Side-chain swaps in a minibinder against a Corallococcus protein

The target is a DUF4833 domain-containing protein from Corallococcus.

Target sequence: MSRSENRNQVHYALSLDEACRPVGTRPVHVYWRMLERGPSEVEELLGVEQPVYGLEDSQTVEATAEGWRVRVSLKAFPSRPIDITTARVDGKCQVQAWTKLGNSVSRLEHVFVKTSWPFTVDFVRLDGVGPDGQPVHELIRQ

Starting binder: MRRIGRSLLRFLRRWALREAGRGVRYVYFFVADGSVYLVDLEEDAVFYASDDGFELAEEEEDR

Structure prediction before any mutation:
Amino acid sequence: MSRSENRNQVHYALSLDEACRPVGTRPVHVYWRMLERGPSEVEELLGVEQPVYGLEDSQTVEATAEGWRVRVSLKAFPSRPIDITTARVDGKCQVQAWTKLGNSVSRLEHVFVKTSWPFTVDFVRLDGVGPDGQPVHELIRQ
Amino acid sequence: MRRIGRSLLRFLRRWALREAGRGVRYVYFFVADGSVYLVDLEEDAVFYASDDGFELAEEEEDR
């Protein structure tokens, strides 16, 4: 909804093992949930959709003191990597997304992509929480 | 208490089950509205994930 003007949704999924370790060489997946065709319909991104919502092919996984970190980048903004950290909390894996907003690495809460027909990205808005706990946002125009 | 629609709940479970058998236990879903869900394949349960922790996601009753 917020990523497109139709009812279909772009989802990102992260697969972890029991130890909170990202599984595979590309642990983050992207897909459409095709609400217009039925609630269970799933479609891979089309080739023309990859520049808008797709992820770069390379994803890196590294260990941290508290768990693991996956670095991904959107094809639309390859210079803006997103780090996804995992750590065991309360018997489950806590997962948080991080990216630079302004001059500081911030906790990423939301990405909104505004498009124009047929597949033009007009702007991307990133919303998050800065290191001081304050809300931050950045608008990126093409 | 957070409720999840039946269709979304079924979708998340179905998608996560396709990852089973590769050593995957947890699948986190970053949904378009900013919500984050966790499917735990061993407990067969779906949680709403937030900064405050995990809350069992209960199926919304049909209207």

All structures and binding changes here are computed predictions, not measurements.

Problem 1. The starting binder is the first reference. Its helix residue Trp15 rests on target Ala13, His29, Tyr31 and Val42, and its strand residue Val27 grazes target Ala13, Leu14 and Ser15. Does W15F with V27G favour or disfavour binding?

Solution. The pair strongly disfavours predicted binding and is dropped. The variant cannot be placed reliably on the target. Glycine may loosen the strand, but neither swap is tested alone.

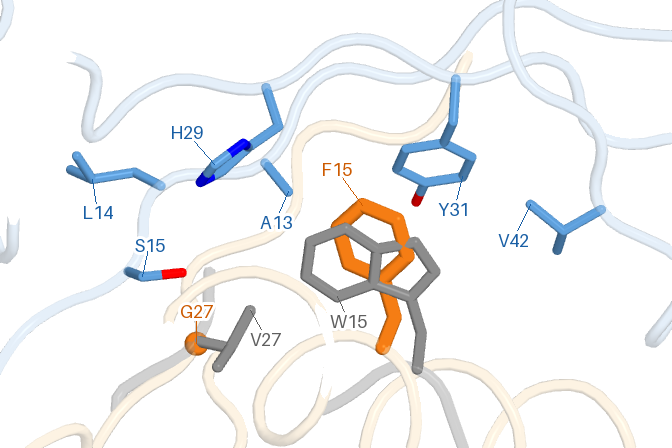
W15F and V27G beside target Ala13, Leu14, Ser15, His29, Tyr31 and Val42, with old side chains gray, new ones orange and target residues blue. Here and below, any dashes link polar atoms that lie close in one sampled model; a bond that most other predictions lack is treated as absent in the text.

Problem 2. Binder Tyr28 pairs its backbone with target Leu14, touches Leu16, Cys93 and Val95, and hydrogen-bonds to the Cys93 backbone. Is the Y28I variant predicted to bind more strongly?

Solution. No, it appears comparable, so the reference stays. Ile28 keeps the backbone pairing and meets target Leu14, Leu16 and Val95, suggesting that this hydrophobic patch does not require a ring.

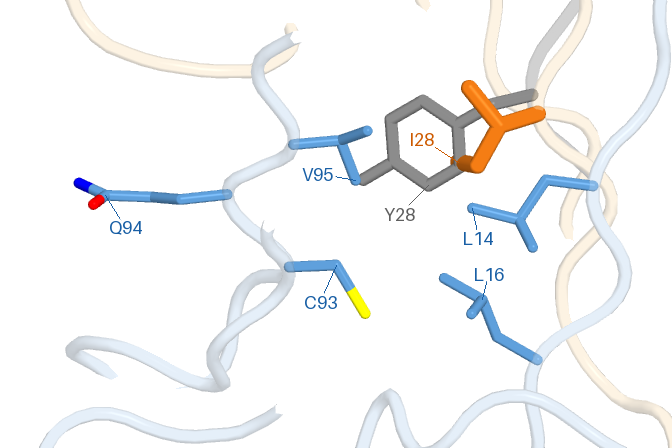
Y28I beside target Leu14, Leu16, Cys93 and Val95.

Problem 3. Binder Ser7, in the helix, hydrogen-bonds to target Arg33 and touches Pro39, while binder Phe54, on a strand, leans on target Lys92. Would S7R with F54V leave binding unaffected?

Solution. No, predicted binding drops sharply, and neither swap is kept. The Pro39 and Lys92 contacts survive, but the bond to Arg33 is lost, which may explain part of the drop.

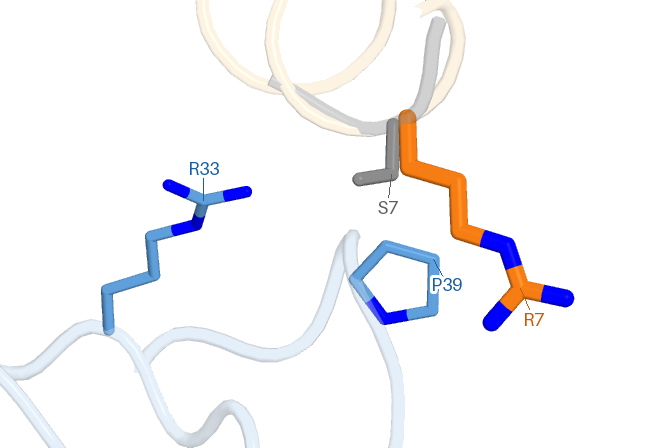
S7R beside target Arg33 and Pro39.

Problem 4. In the binder, helix residue Leu8 touches target Arg33, loop residue Gly23 skims target Leu16 to Glu18 and Val23, and strand residue Phe29 meets target Ala13 and Tyr31. Is the binder improved by L8F, G23L and F29Y?

Solution. It appears not; predicted binding worsens greatly, and the reference stands. No dependable complex emerges. All three swaps add bulk, so crowding is one possibility.

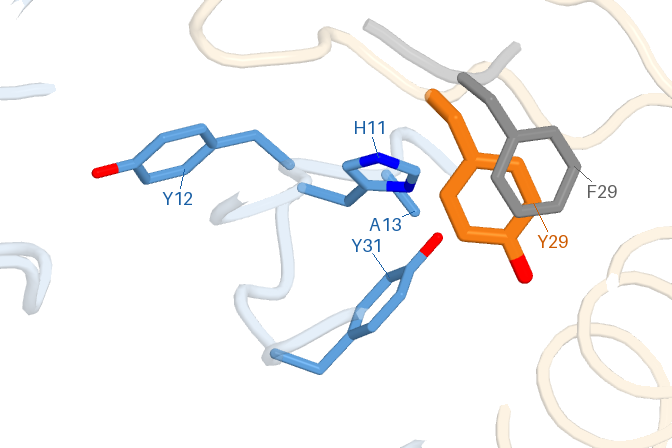
F29Y beside target His11, Tyr12, Ala13 and Tyr31.

Problem 5. The binder's helix residue Glu19 hydrogen-bonds to target Ser15, and its loop residue Val24 sits against target Ser15 and Val23. Does E19R with V24L favour or disfavour binding?

Solution. The pair heavily disfavours modelled binding and is discarded. Charge reversal could contribute, but the placement is too uncertain to tell.

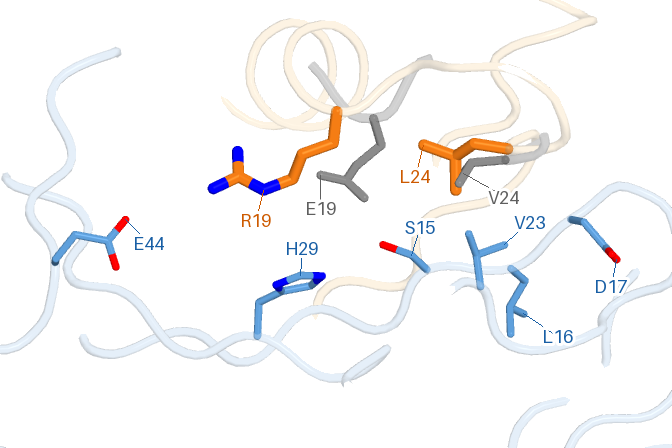
E19R and V24L near target Ser15, Val23, His29 and Glu44.

Problem 6. E19D shortens the binder side chain that bonds to target Ser15, preserving its charge. Is this variant predicted to bind more strongly?

Solution. No, it appears to bind far more weakly, so Glu19 stays. Asp19 still reaches Ser15, but binder Trp15 loses target His29 and binder Tyr26 loses its packing against target Leu16. The shorter reach may shift the surrounding fit.

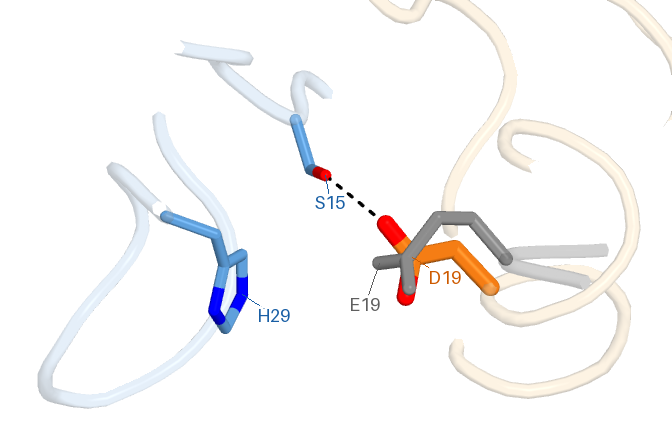
E19D beside target Ser15 and His29.

Problem 7. Binder Phe11, in the helix, lies against target Tyr31, Arg33 and Val42. Binder Val24 touches target Ser15 and Val23, and the binder's strand residue Phe47 touches target Lys92. Would F11L, V24Y and F47Q leave binding unaffected?

Solution. No, computed binding falls steeply, and the reference is unchanged. Losing two phenylalanines may cost packing, but there is no trustworthy arrangement to confirm it.

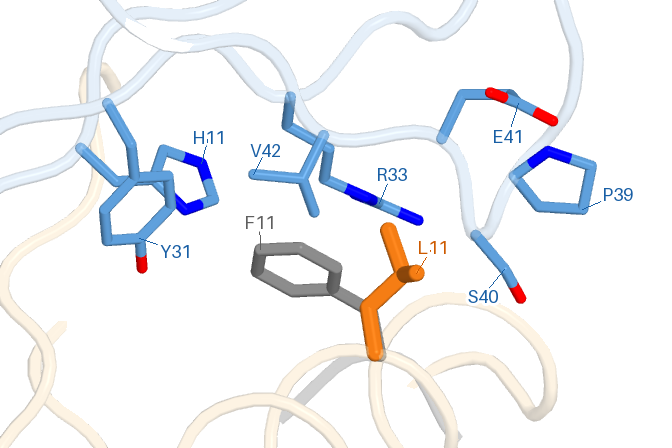
F11L, laid onto the reference's pose, near target Tyr31, Arg33 and Val42.

Problem 8. This round makes S7R alone, replacing the serine that bonds to target Arg33 and touches Pro39. Is the binder improved?

Solution. It appears not; predicted binding worsens, and Ser7 stays. Arg7 makes no lasting contact, perhaps because a long positive side chain is unwelcome beside Arg33. The larger drop in round 3 suggests that F54V adds a cost there.

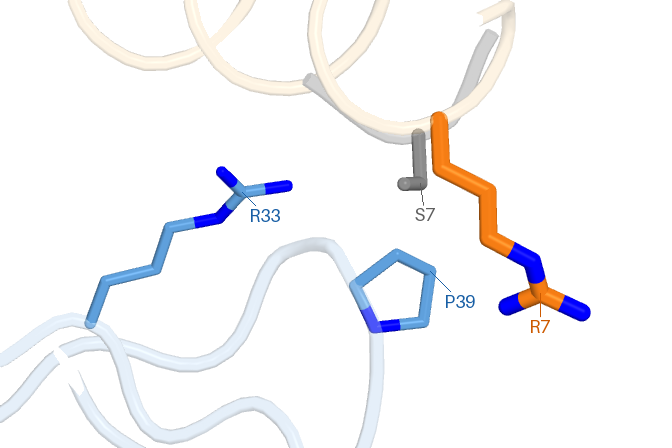
S7R near target Arg33 and Pro39.

Problem 9. Binder Phe30 pairs its strand backbone with target Tyr12 and nestles against Tyr12 and Val95. Does F30V favour or disfavour binding?

Solution. It is predicted to do neither, and Phe30 stays. Val30 gives up the packing but keeps the backbone bond, so the ring seems dispensable in this reference.

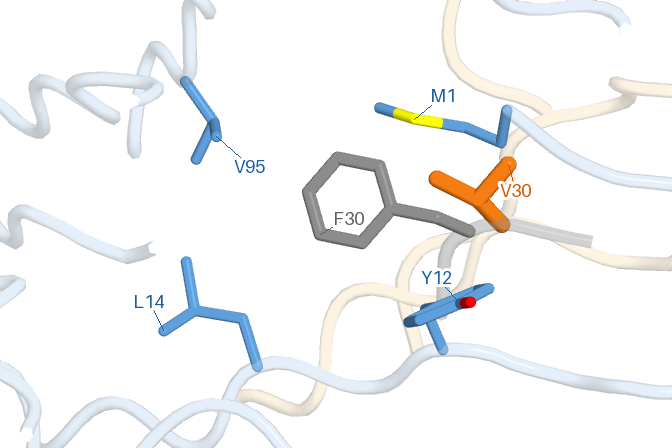
F30V beside target Tyr12, Leu14 and Val95.

Problem 10. Binder Phe11 touches target Tyr31, Arg33 and Val42, and binder Phe30 touches target Tyr12 and Val95. Binder Tyr26 pairs its strand backbone with target Leu16 and contacts Leu16, Glu18 and Cys93. Are F11L, Y26G and F30M together predicted to strengthen binding?

Solution. No, binding is expected to be far weaker, and the swaps are dropped. No reliable pose remains. Glycine may destabilise the pairing strand, though F11L, shared with round 7, could also matter.

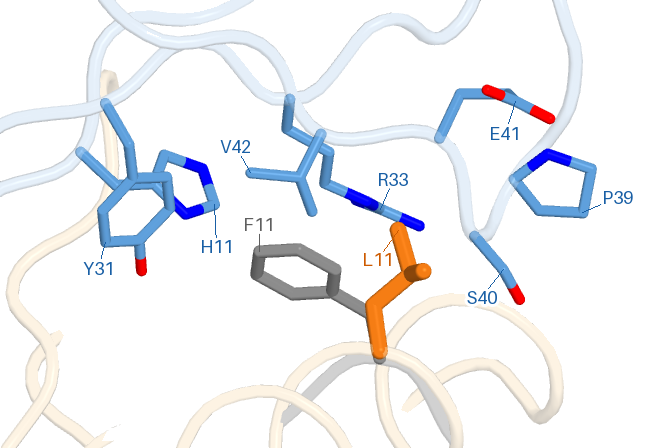
F11L, overlaid on the reference's pose, near target Tyr31, Arg33 and Val42.

Problem 11. In the binder's loops, Gly23 skims target Leu16 to Glu18 and Val23, while Ala32 touches target Gln9 and bonds through its backbone to target Ser2 and His110. Would G23N with A32Q leave binding unaffected?

Solution. No, predicted binding drops greatly, and the reference holds. Asn23 still makes only glancing contact. Gln32 keeps Gln9 and His110 but trades Ser2 for the target's Val10 backbone, and binder Tyr28 loses target Leu16 and Cys93. Either larger residue might nudge the strand between them.

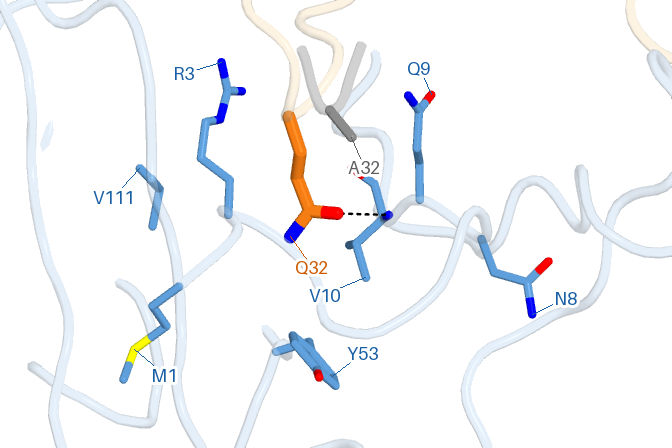
A32Q near target Asn8, Gln9 and Val10.

Problem 12. Binder Trp15 spans target Ala13, His29, Tyr31 and Val42 from the helix. Is the binder improved by W15V?

Solution. It appears so; predicted binding rises, and this becomes the reference. Val15 retains Tyr31 and Val42. Binder Phe11 leaves target Tyr31 and gains Ser40 and Glu41, and binder Arg14 also reaches Ser40. The smaller side chain probably lets the helix settle toward that target loop.

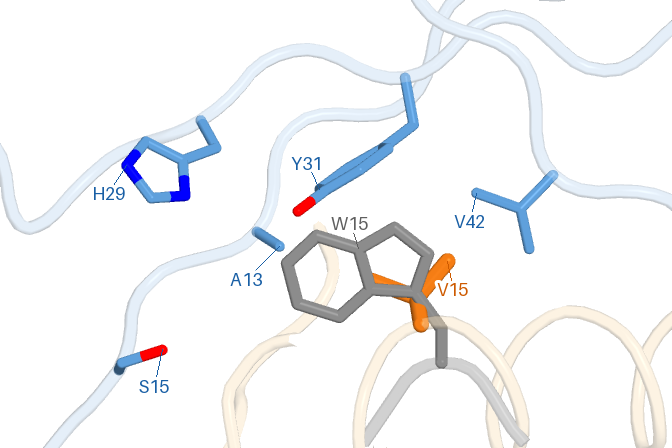
W15V beside target Ala13, His29, Tyr31 and Val42.

Problem 13. The binder's helix residue Arg10 only brushes target Ser40, and its Val24 touches target Ser15 and Val23. Does R10L with V24L favour or disfavour binding?

Solution. The pair disfavours predicted binding and is not kept. Leu10 rests on Ser40 and Leu24 adds target Leu16, so the contacts do not explain the loss.

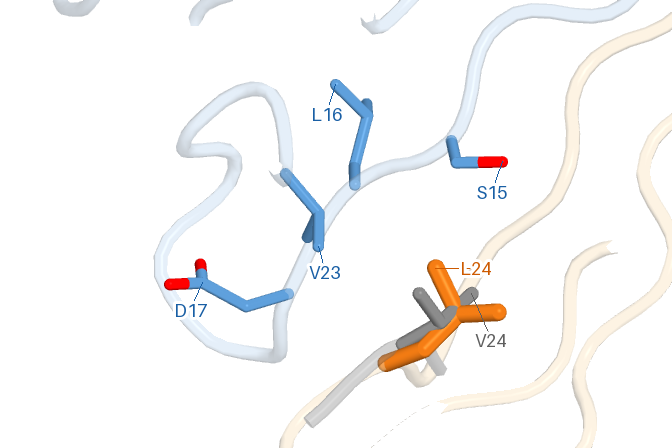
V24L beside target Ser15, Leu16, Asp17 and Val23.

Problem 14. Binder Val31, ending the pairing strand, touches target His11. Binder Ala32 touches target Gln9, with its backbone now bonded to His11 and His110, and binder Phe47 meets target Lys92. Is the V31L, A32S, F47Y variant predicted to bind more strongly?

Solution. Yes, it is predicted to, and it becomes the reference. Leu31 and Tyr47 keep the same partners, and Ser32 keeps the backbone bonds but loses Gln9. A subtly better fit is possible, but no single swap can be credited.

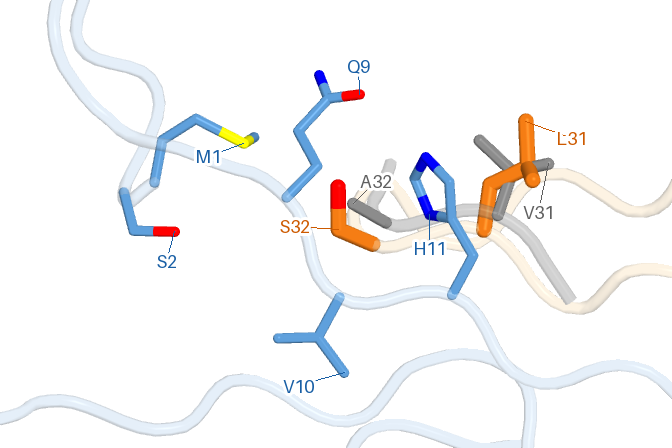
V31L and A32S beside target Gln9, Val10 and His11.

Problem 15. Binder Glu19 now hydrogen-bonds to target Ser15, His29 and Tyr31. Is it true that E19N would leave binding unaffected?

Solution. Yes, predicted binding is essentially unaffected, and Glu19 stays. Asn19 bonds only to Tyr31. Since the similarly short aspartate is costly in round 6, the tolerance may reflect asparagine's neutrality or the changed reference.

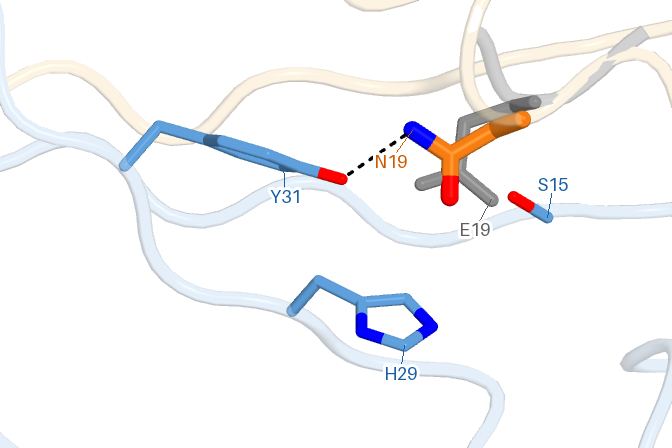
E19N beside target Ser15, His29 and Tyr31.

Problem 16. Binder Phe29, on the pairing strand, now touches only target Ala13. Is the binder improved by F29L?

Solution. It appears not; modelled binding is about the same, and Phe29 stays. Leu29 also reaches Ala13, suggesting that a medium hydrophobic side chain suffices.

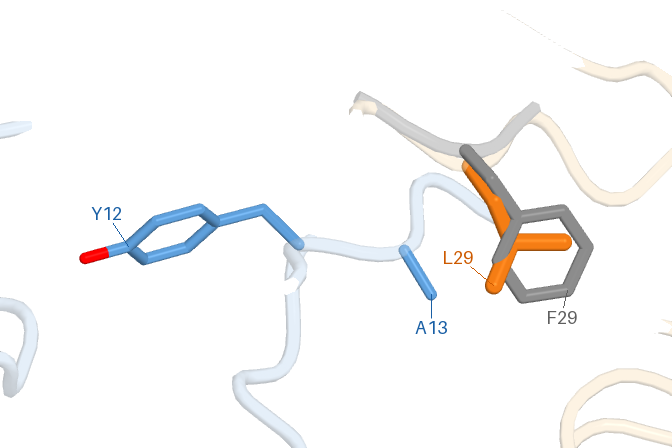
F29L beside target Tyr12 and Ala13.

Problem 17. Binder Phe30, still paired with target Tyr12, now lies against Tyr12, Ile84 and Val95. Does F30T favour or disfavour binding?

Solution. It strongly disfavours predicted binding and is dropped. Thr30 keeps only the backbone bond, and binder Tyr28 loses target Leu16 and Cys93. Valine, of similar size, is tolerated in round 9, so a hydroxyl in this hydrophobic patch may be the cause, although the references differ.

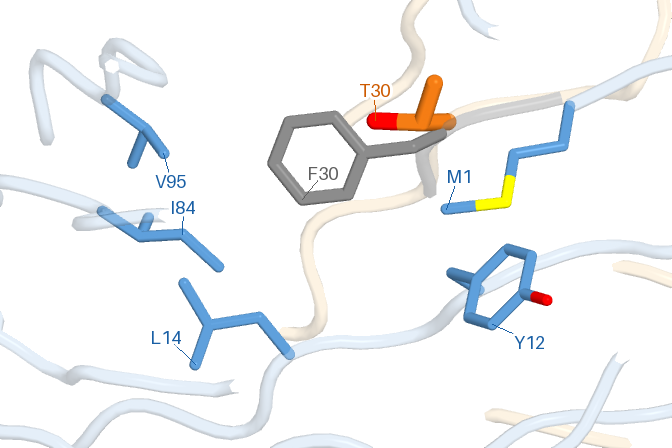
F30T beside target Tyr12, Leu14, Ile84 and Val95.

Problem 18. Binder Arg10 now rests on target Ser40, while binder Val36, on the strand after the pairing strand, has no consistent partner. Is the R10T, V36R variant predicted to bind more strongly?

Solution. Yes, computed binding is stronger, and both swaps are kept. Thr10 retains Ser40, and Arg36 hydrogen-bonds to the backbone of target Leu108. Arginine's reach may extend the interface, though its effect is not isolated.

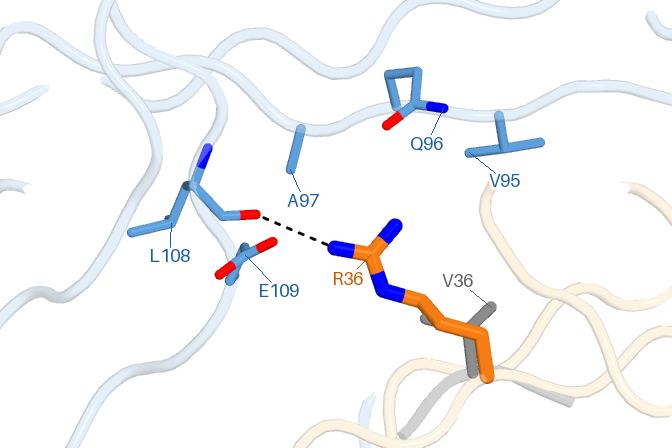
V36R near target Val95, Ala97, Leu108 and Glu109.

The best design is that of round 18, which carries R10T, W15V, V31L, A32S, V36R and F47Y and is predicted to bind far better than the start.

Final binder: MRRIGRSLLTFLRRVALREAGRGVRYVYFFLSDGSRYLVDLEEDAVYYASDDGFELAEEEEDR

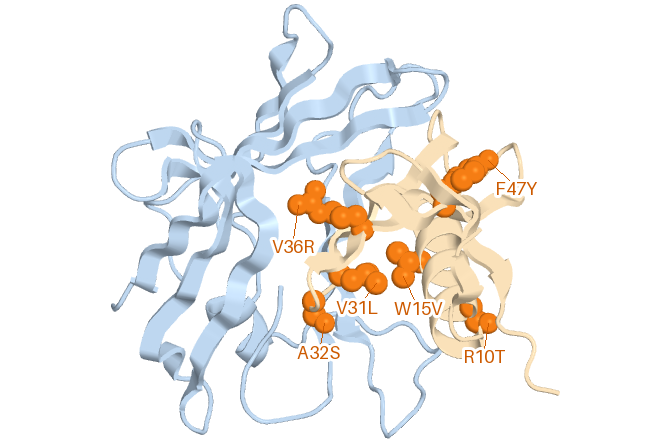
The final complex, with the target pale blue, the binder pale orange and side chains that differ from the start as orange spheres.

The predictions favour a binder strand, residues 25 to 30, whose backbone pairs with target Tyr12, Leu14 and Leu16. Binder positions 28, 29 and 30 suit hydrophobic side chains, and each individually tolerates losing its ring. On the helix, they favour a small polar Ser7 by target Arg33 and valine over tryptophan at 15, with Phe11 retained against the target's Ser40 to Val42 loop and Glu19 or Asn19 bonding to target Tyr31. Binder Leu31, Ser32 and Tyr47 are favoured as a group, as are Thr10 and Arg36.

The predictions argue against arginine at binder position 7, aspartate at 19 and threonine at 30. Less certainly, because the evidence comes from combined swaps, they also disfavour glycine in the pairing strand, leucine at 11 and larger residues at loop positions 23 and 24.